A tryptophan sits on a helix of a bacterial type-4 uracil-DNA glycosylase, with a second tryptophan one turn away and an arginine one turn in the other direction. This patch is the target for a nanobody, which we follow through a series of variants. All the structures and binding outcomes described here are computer predictions, not measurements.

The target sequence is: MSEYEELRAACLQCTACALAEKRRQVVFGVGPVPCDLMLIGEAPGADEDEQGIPFVGRAGQLLTKMLSSVNINREADIYIANICKCRPPENRNPEPEEANACKHWLQDQIRLVQPRIMVLAGSVAMRNMLGEEMPGITKARGQWTVCEGIDTLIIFHPSYLLRNASSAVGSPKWLTWQDLRAVKSALEYKKLEGQES

The starting nanobody is: EVQLLESGGGLVQPGGSLRLSCAASGFSSDYPTDSWVRQAPGKGPEWVSGIVPIIELTYYADSVKGRFTISRDNSKNTLYLQMNSLRAEDTAVYYCARSKGGDPLSVSGIDYRGQGTLVTVSS

Structure prediction before any mutation:
């Protein structure tokens, strides 16, 4: 069994925080290993808790369409995970102690997935990975930074797009599309820089 | 082999309407963005409108906003441009186009375009 599979098996049994009490199952993460692109969201919702797969509810379906619109195949080209692996009751935001207890799983996932580009989707992911001093998500999205030594872009969480569905230039959907186009370009640049195109 | 075939051009009076069509074939999913570009006699090409069908995103040049509507029928693989309240300055050859990436508000982002259809707005 690979080190990744051993990590997954251990995470599925985790009871390090109170979220283990009401979850249906651990939502570890999904995608190729290794993978050049990794996206990190907040926590599982109801559909994710039921299916054991991150980003499969309405927000996840929108994310899949957004990735496809820039020629990123969800099954082949991206590893998807959350800060927290267990659903918070009533889909509340995770508490700091819950996120902290869960963070070592994500750190090991990053090490094993070996991404060259990371995407932080939403305020919770951004602040947990980069610190509480980060500006609000509207100002921070579209900005490149370094997280865990990896080039990282901050984007809106797809659930925000569901609540703000305008298609106008400058809308959250437009801006997220631009951000994902930037991710695709960065992936192509990394490919040329380090190997055959 | 990829093809884009525009149709629906013609002569129309100012204030009139036309609907342009563009039948596409041979394109892979690598071309997520459709657009219309036009070229007036003696001028350079001008980007007119774009659509990203899978995320239902449509957008327009300021010169046509409110008068033109881009749409796509995915079952027919056909792109449309409904042009209303036409003006003399809308006279141009209209091209449909496909893009893999690049600037979505510019002709520089276009990877493939068709042969065009002439629209003449004149009394």
């Amino acid at each position: 069994m690979s080190e990744y599979e051993e990590l997954r098996a251990a995470c599925l049994q985790c009871t390090a925080c109170a979220l283990a009490e009401k979850r249906r199952q651990v939502v570890f993460g999904v995608g190729p290993v290794p993978c050049d692109l990794m996206l990190i969201g907040e926590a599982p919702g109801a559909d994710e808790d039921e299916q054991g797969i991150p980003f499969v509810g309405r927000a996840g379906q929108l994310l899949t369409k957004m990735l496809s619109s820039v020629n990123i195949n969800r099954e082949a080209d991206i590893y998807i995970a959350n800060i927290c692996k267990c659903r918070p009751p009533e889909n509340r935001n995770p508490e700091p102690e819950e996120a902290n207890a869960c963070k070592h799983w994500l750190q090991d996932q990053i090490r094993l997935v070996q991404p060259r580009i990371m995407v932080l989707a939403g305020s919770v992911a951004m602040r947990n990975m980069l610190g509480e001093e980060m500006p609000g998500i509207t100002k921070a999205r579209g900005q490149w930074t370094v997280c865990e030594g990896i080039d990282t872009l901050i984007i809106f969480h797809p659930s925000y797009l569901l609540r703000n569905a305008s298609s106008a230039v400058g809308s959250p959907k437009w801006l997220t599309w631009q951000d994902l186009r930037a991710v695709k370009s960065a992936l192509e640049y990394k490919k040329l820089e380090g190997q055959e195109s | 082999e990829v093809q884009l075939l525009e149709s629906g051009g013609g002569l129309v009076q100012p204030g009139g309407s036309l609907r342009l069509s563009c039948a596409a074939s041979g394109f892979s999913s690598d071309y997520p963005t459709d657009s219309w570009v036009r070229q007036a006699p003696g001028k350079g090409p001008e980007w007119v409108s774009g659509i990203v069908p899978i995320i239902e995103l449509t957008y327009y040049a300021d010169s046509v906003k409110g008068r033109f509507t881009i749409s796509r029928d995915n079952s027919k693989n056909t792109l449309y441009l409904q042009m209303n309240s036409l003006r003399a300055e809308d006279t141009a050859v209209y091209y449909c186009a496909r893009s893999k990436g690049g600037d979505p508000l510019s002709v520089s982002g276009i990877d493939y375009r068709g042969q065009g259809t002439l629209v003449t707005v004149s009394s």

Numbering runs sequentially along each chain rather than by an antibody scheme, and that central tryptophan is the target's W177. Every change is made in the nanobody, and each variant is compared with the template, the best design up to that point.

The first variant combines V52Y in CDR2 with G102E in CDR3. V52 rests against the target's W177, while the backbone of G102 hydrogen bonds to the target's R181. The pair ranks far lower than the template, and no reliable pose emerges. Tyrosine may be too large for the space beside W177, though the loss of a flexible glycine could also be responsible.

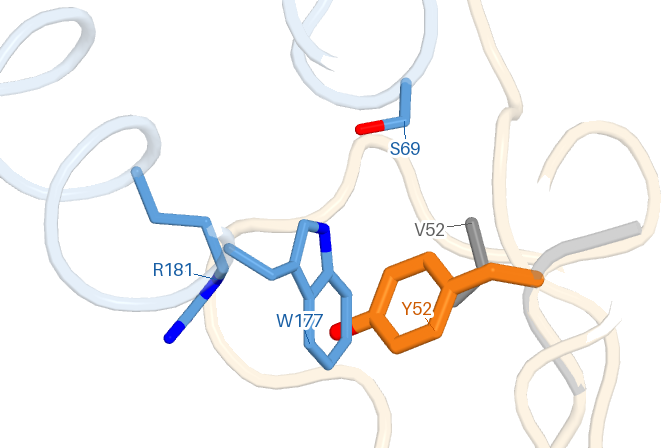
V52Y laid onto the earlier pose near target S69, W177 and R181, with the old side chain gray, the new one orange and target residues blue. Throughout, dashed lines are the polar contacts of just the one model drawn; the text follows the consensus of the predictions, so the two can differ.

Next come I54V, I55W and T58E, all in CDR2. I54 lies against target K65 and S69, I55 nestles among K65, M66, S69 and W177 with a backbone hydrogen bond to K173, and T58 grazes S167. This variant scores far below the template and cannot be placed with confidence. Crowding at position 55 is a plausible cause, but the changes cannot be separated.

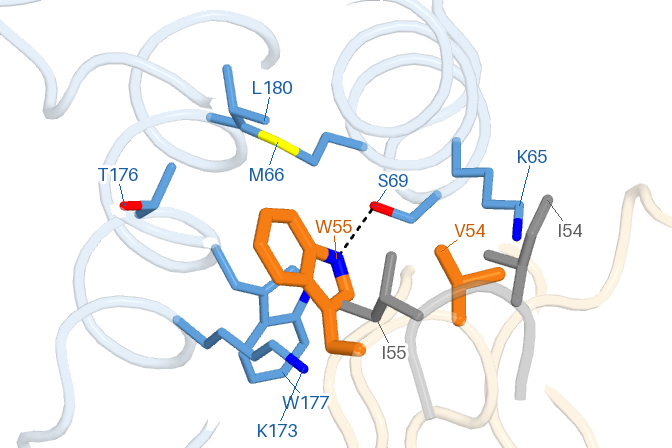
I55W and I54V, with target residues including K65, M66, S69 and W177.

T33F, I55Y and P104W put an aromatic ring in each CDR. T33 only brushes the target's W177, I55 sits between K65 and W177, and P104 leans on W177 and R181. By the score, the result is far inferior. With no dependable pose to inspect, we can only suspect that the added bulk keeps the loops from seating.

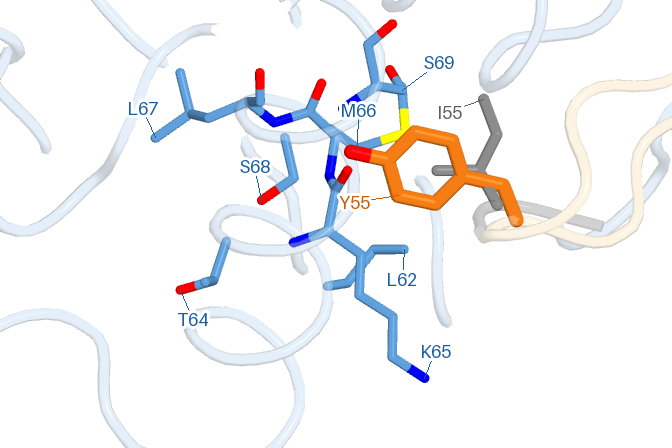
I55Y laid onto the earlier pose, beside target residues including K65, M66 and S69.

P32N replaces a CDR1 proline that lies against target S69 and N71. It ranks higher and becomes the template. N32 stays in contact with S69 and hydrogen bonds to its backbone, while in CDR3 the backbone of G101 picks up a bond to the target's R181. These added polar contacts may account for the gain in this setting.

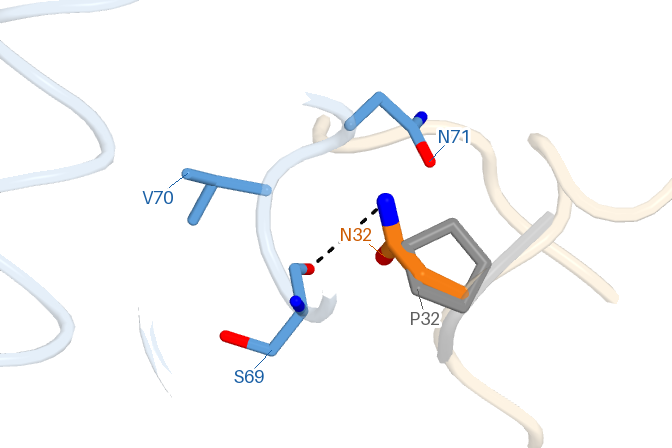
P32N beside target S69, V70 and N71.

Y59W enlarges a CDR2 aromatic that meets both target tryptophans, W174 and W177. The variant scores about level with the template and is not kept. W59 holds those contacts and extends to target V169, but the bond from G101 to R181 disappears, so gains and losses may cancel.

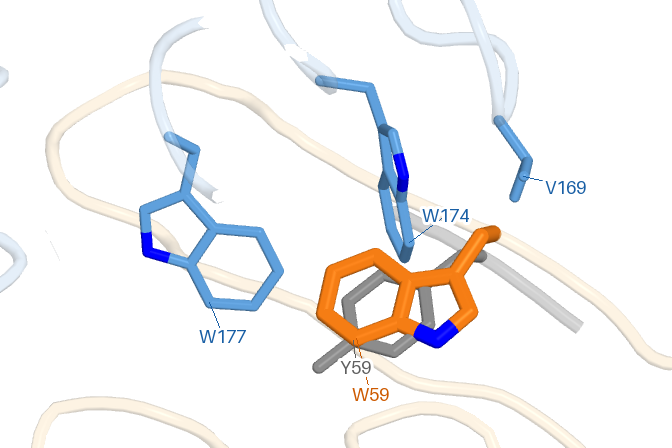
Y59W with target V169, W174 and W177.

E56D shortens a CDR2 residue whose backbone hydrogen bonds to the target's S167. The ranking hardly moves, and E56 stays. Aspartate makes the same bond, as one might expect when the main chain does the work.

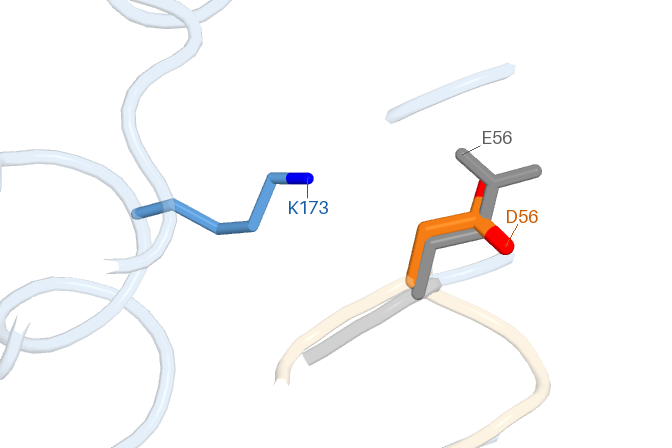
E56D near target K173.

V52F swaps the small, branched side chain beside the target's W177 for a ring. It ranks far lower, with no convincing pose. Here the change stands alone, and together with the earlier tyrosine it suggests that position 52 lacks room for an aromatic.

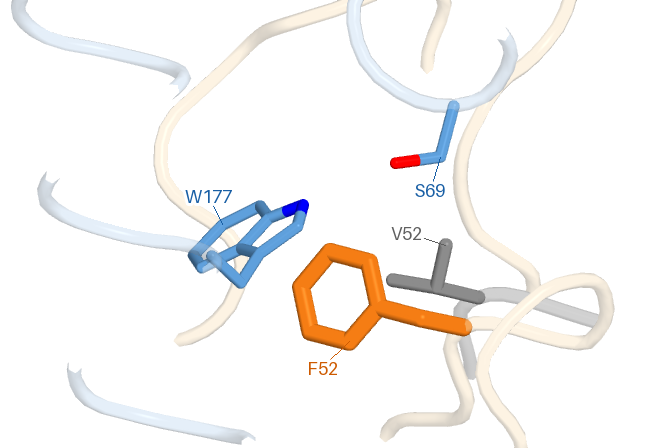
V52F with target S69 and W177.

D103G and L105G remove two CDR3 side chains. D103 makes only glancing contact with target R181, whereas L105 rests on W174. The variant scores far below the template. G103 still skims R181, but G105 has no lasting contact, and neighboring P104 comes away from R181. Lost hydrophobic packing and a floppier loop could both contribute.

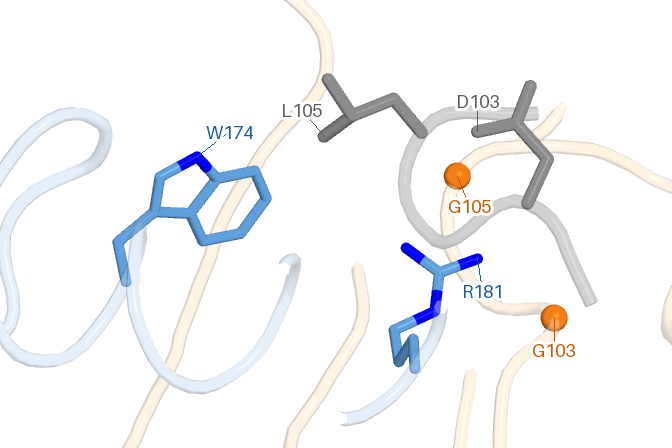
D103G and L105G with target W174 and R181.

I54F alters the CDR2 isoleucine that lies along target K65 and S69. This design is far inferior by the score and yields no trustworthy pose. Both side chains are hydrophobic, so the likely problem is shape: a broad ring may not fit against this helix.

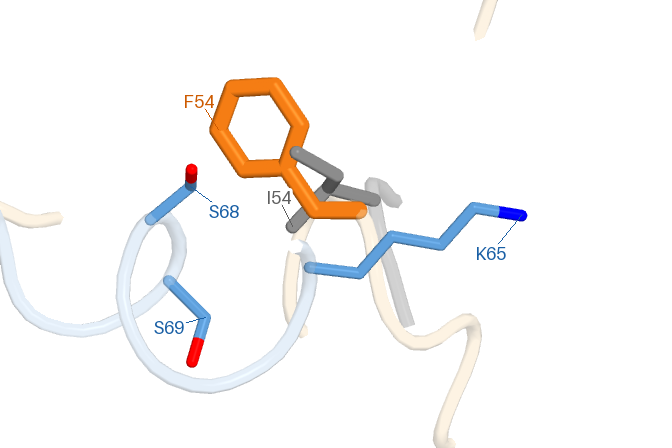
I54F beside target K65, S68 and S69.

P104Y replaces the CDR3 proline, which in the current template touches target W174, W177 and R181. The variant ranks lower. Tyrosine keeps those partners and adds a hydrogen bond to target Q178, yet the nanobody's L105 loses W174 and G101 loses R181. The larger residue seems to gain its contacts at the expense of the surrounding loop.

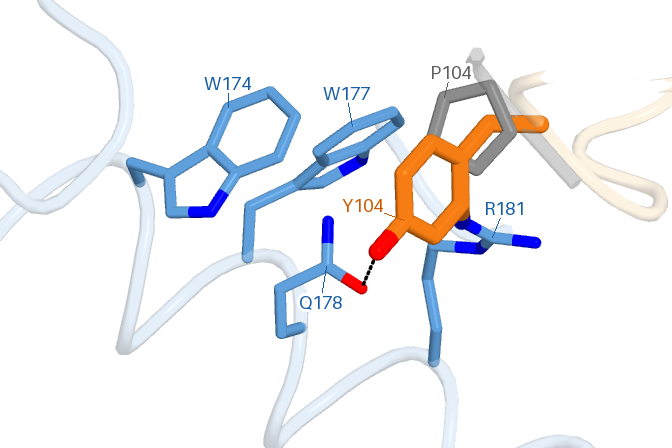
P104Y among target W174, W177, Q178 and R181.

Y59W returns, now paired with T58Y. In the template, T58 just reaches target S167, and Y59 sits against W174 and W177. The pair scores above the template, and both changes carry forward. W59 again reaches target V169, as does the nanobody's L105, and the E56 backbone gains a bond to K173. In CDR1, S29 replaces D30 as the partner of target N71. Since Y59W alone was neutral, T58Y appears to matter, by itself or in combination. Y58 still only grazes S167, so its own contacts do not explain why.

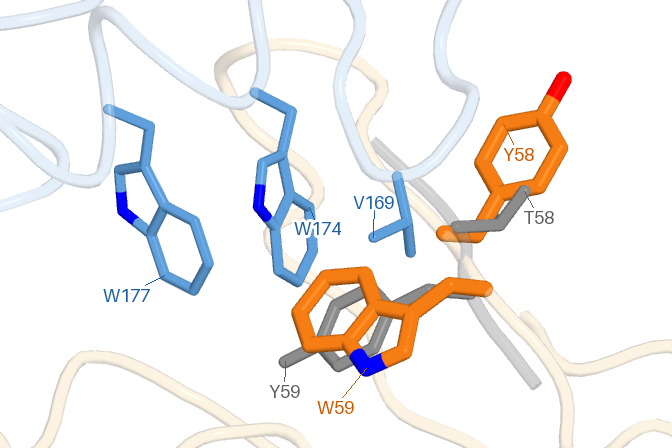
Y59W and T58Y with target V169, W174 and W177.

G101Q adds a side chain to a CDR3 glycine whose backbone bonds to the target's R181. It ranks about the same, leaving the template as it is. Glutamine adds hydrogen bonding to R181 and touches target K184. Polar groups must give up water to pair with each other, which may offset the benefit.

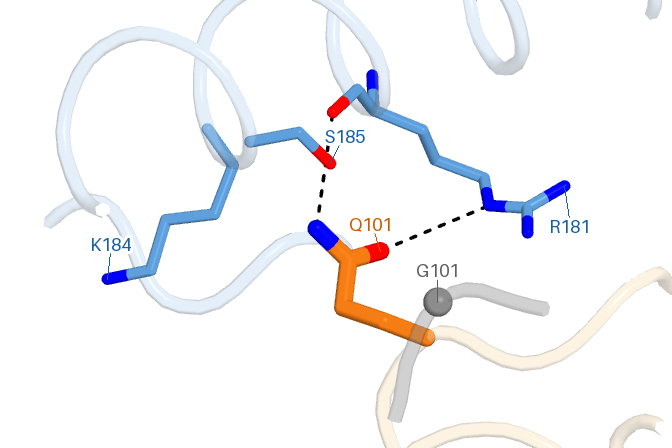
G101Q with target R181, K184 and S185.

E56D appears again, this time where the E56 backbone bonds to both S167 and K173 of the target. By the score it is neither superior nor inferior, and it is set aside. D56 preserves those bonds, again suggesting that the length of this acidic side chain matters little.

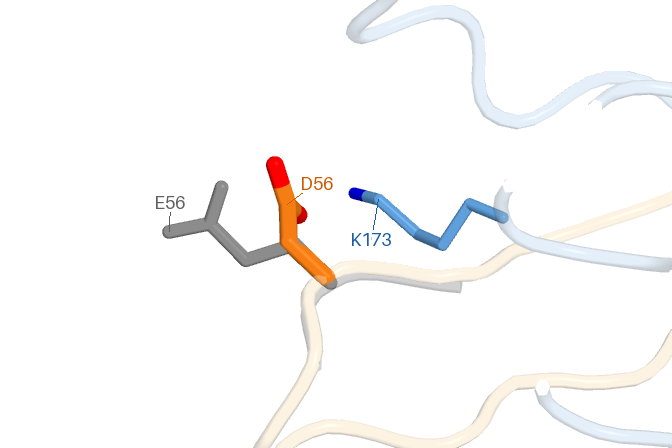
E56D beside the target's K173.

L105F puts a ring in place of the leucine touching target V169 and W174. The variant scores on a par with the template, so leucine remains. Phenylalanine meets the same residues, and this spot apparently accepts either hydrophobic shape.

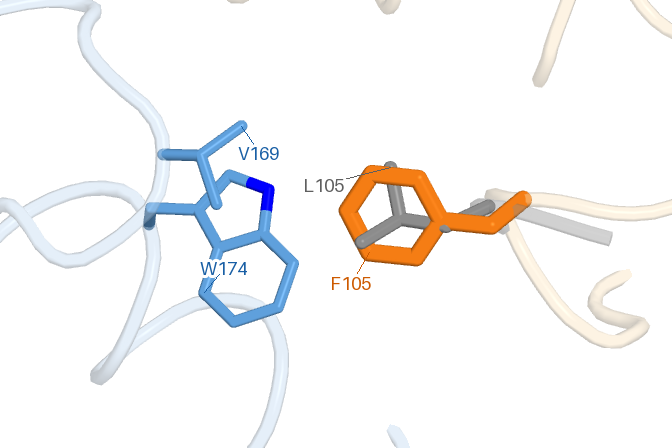
L105F with target V169 and W174.

L57T puts a smaller, more polar residue in CDR2, where leucine is tucked among target S167, K173, W174 and W177. It ranks far lower, and the prediction settles on no reliable pose. Threonine probably cannot fill the space beside the two tryptophans, and its hydroxyl is a poor match for their nonpolar faces.

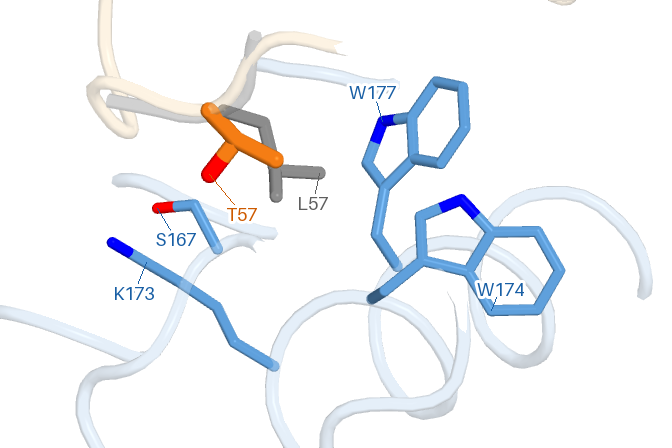
L57T among target S167, K173, W174 and W177.

S29F, N32T and L105G span CDR1 and CDR3. S29 hydrogen bonds to target N71, N32 by now only brushes S69 and V70, and L105 lies on V169 and W174. The combination is inferior by the score. None of the new residues holds a steady contact with the target. Both variants containing L105G have lost ground, which hints that its packing matters, although neither isolates it.

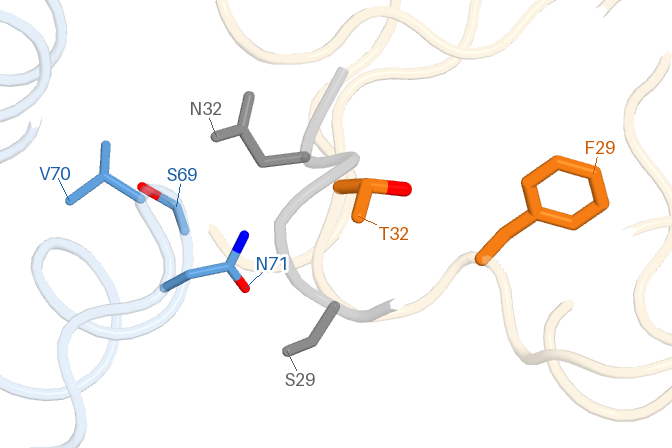
N32T and S29F near target S69, V70 and N71.

N32P, T33E and G101Q restore the original proline, add an acid next to it and revisit the CDR3 glutamine. Beforehand, N32 skims target S69 and V70, T33 skims W177, and the G101 backbone bonds to R181. This variant ranks higher and becomes the template. P32 rests on S69, while E33 lies against W177 and forms a salt bridge with R181. Q101 touches R181 and hydrogen bonds to its backbone and to target S185. The salt bridge is a tempting explanation, because G101Q alone was neutral and proline earlier ranked below asparagine, but T33E is never tested by itself.

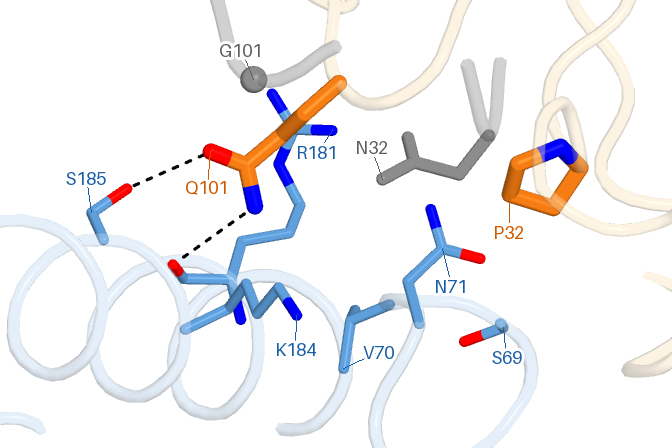
G101Q and N32P with target S69, N71, R181, S185 and their neighbors.

That variant is the best overall, and it ranks far higher than the starting nanobody, with a confidently predicted interface. It carries T33E, T58Y, Y59W and G101Q, with position 32 back at proline.

Its sequence is: EVQLLESGGGLVQPGGSLRLSCAASGFSSDYPEDSWVRQAPGKGPEWVSGIVPIIELYWYADSVKGRFTISRDNSKNTLYLQMNSLRAEDTAVYYCARSKQGDPLSVSGIDYRGQGTLVTVSS

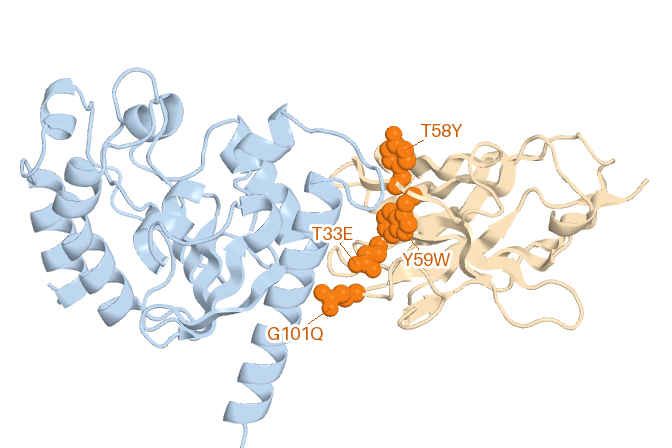
The final complex, with the target pale blue, the nanobody pale orange and side chains that differ from the start as orange spheres.

For this target, the predictions favor a core of aliphatic side chains in CDR2: V52 against the target's W177, I54 and I55 along the helix bearing K65 and S69, and L57 beside W174 and W177. Avoid aromatics at 52 and 54, and a small polar residue at 57. Rings at 55 are also suspect, though they appear only alongside other changes. There is more room farther along CDR2, where tyrosine at 58 with tryptophan at 59 is favored as a pair. Position 56 bonds through its backbone and accepts either acid.

In CDR3, the predictions favor proline at 104 against the target's tryptophans and a sizeable hydrophobic residue, leucine or phenylalanine, at 105. Stripping that stretch down to glycines is best avoided. Around the target's R181, the best design offers polar partners: an acid at 33, glutamine at 101 and the backbone of G102. Extra contacts alone do not ensure better predicted binding, so add them where they leave the close fit around W177 intact.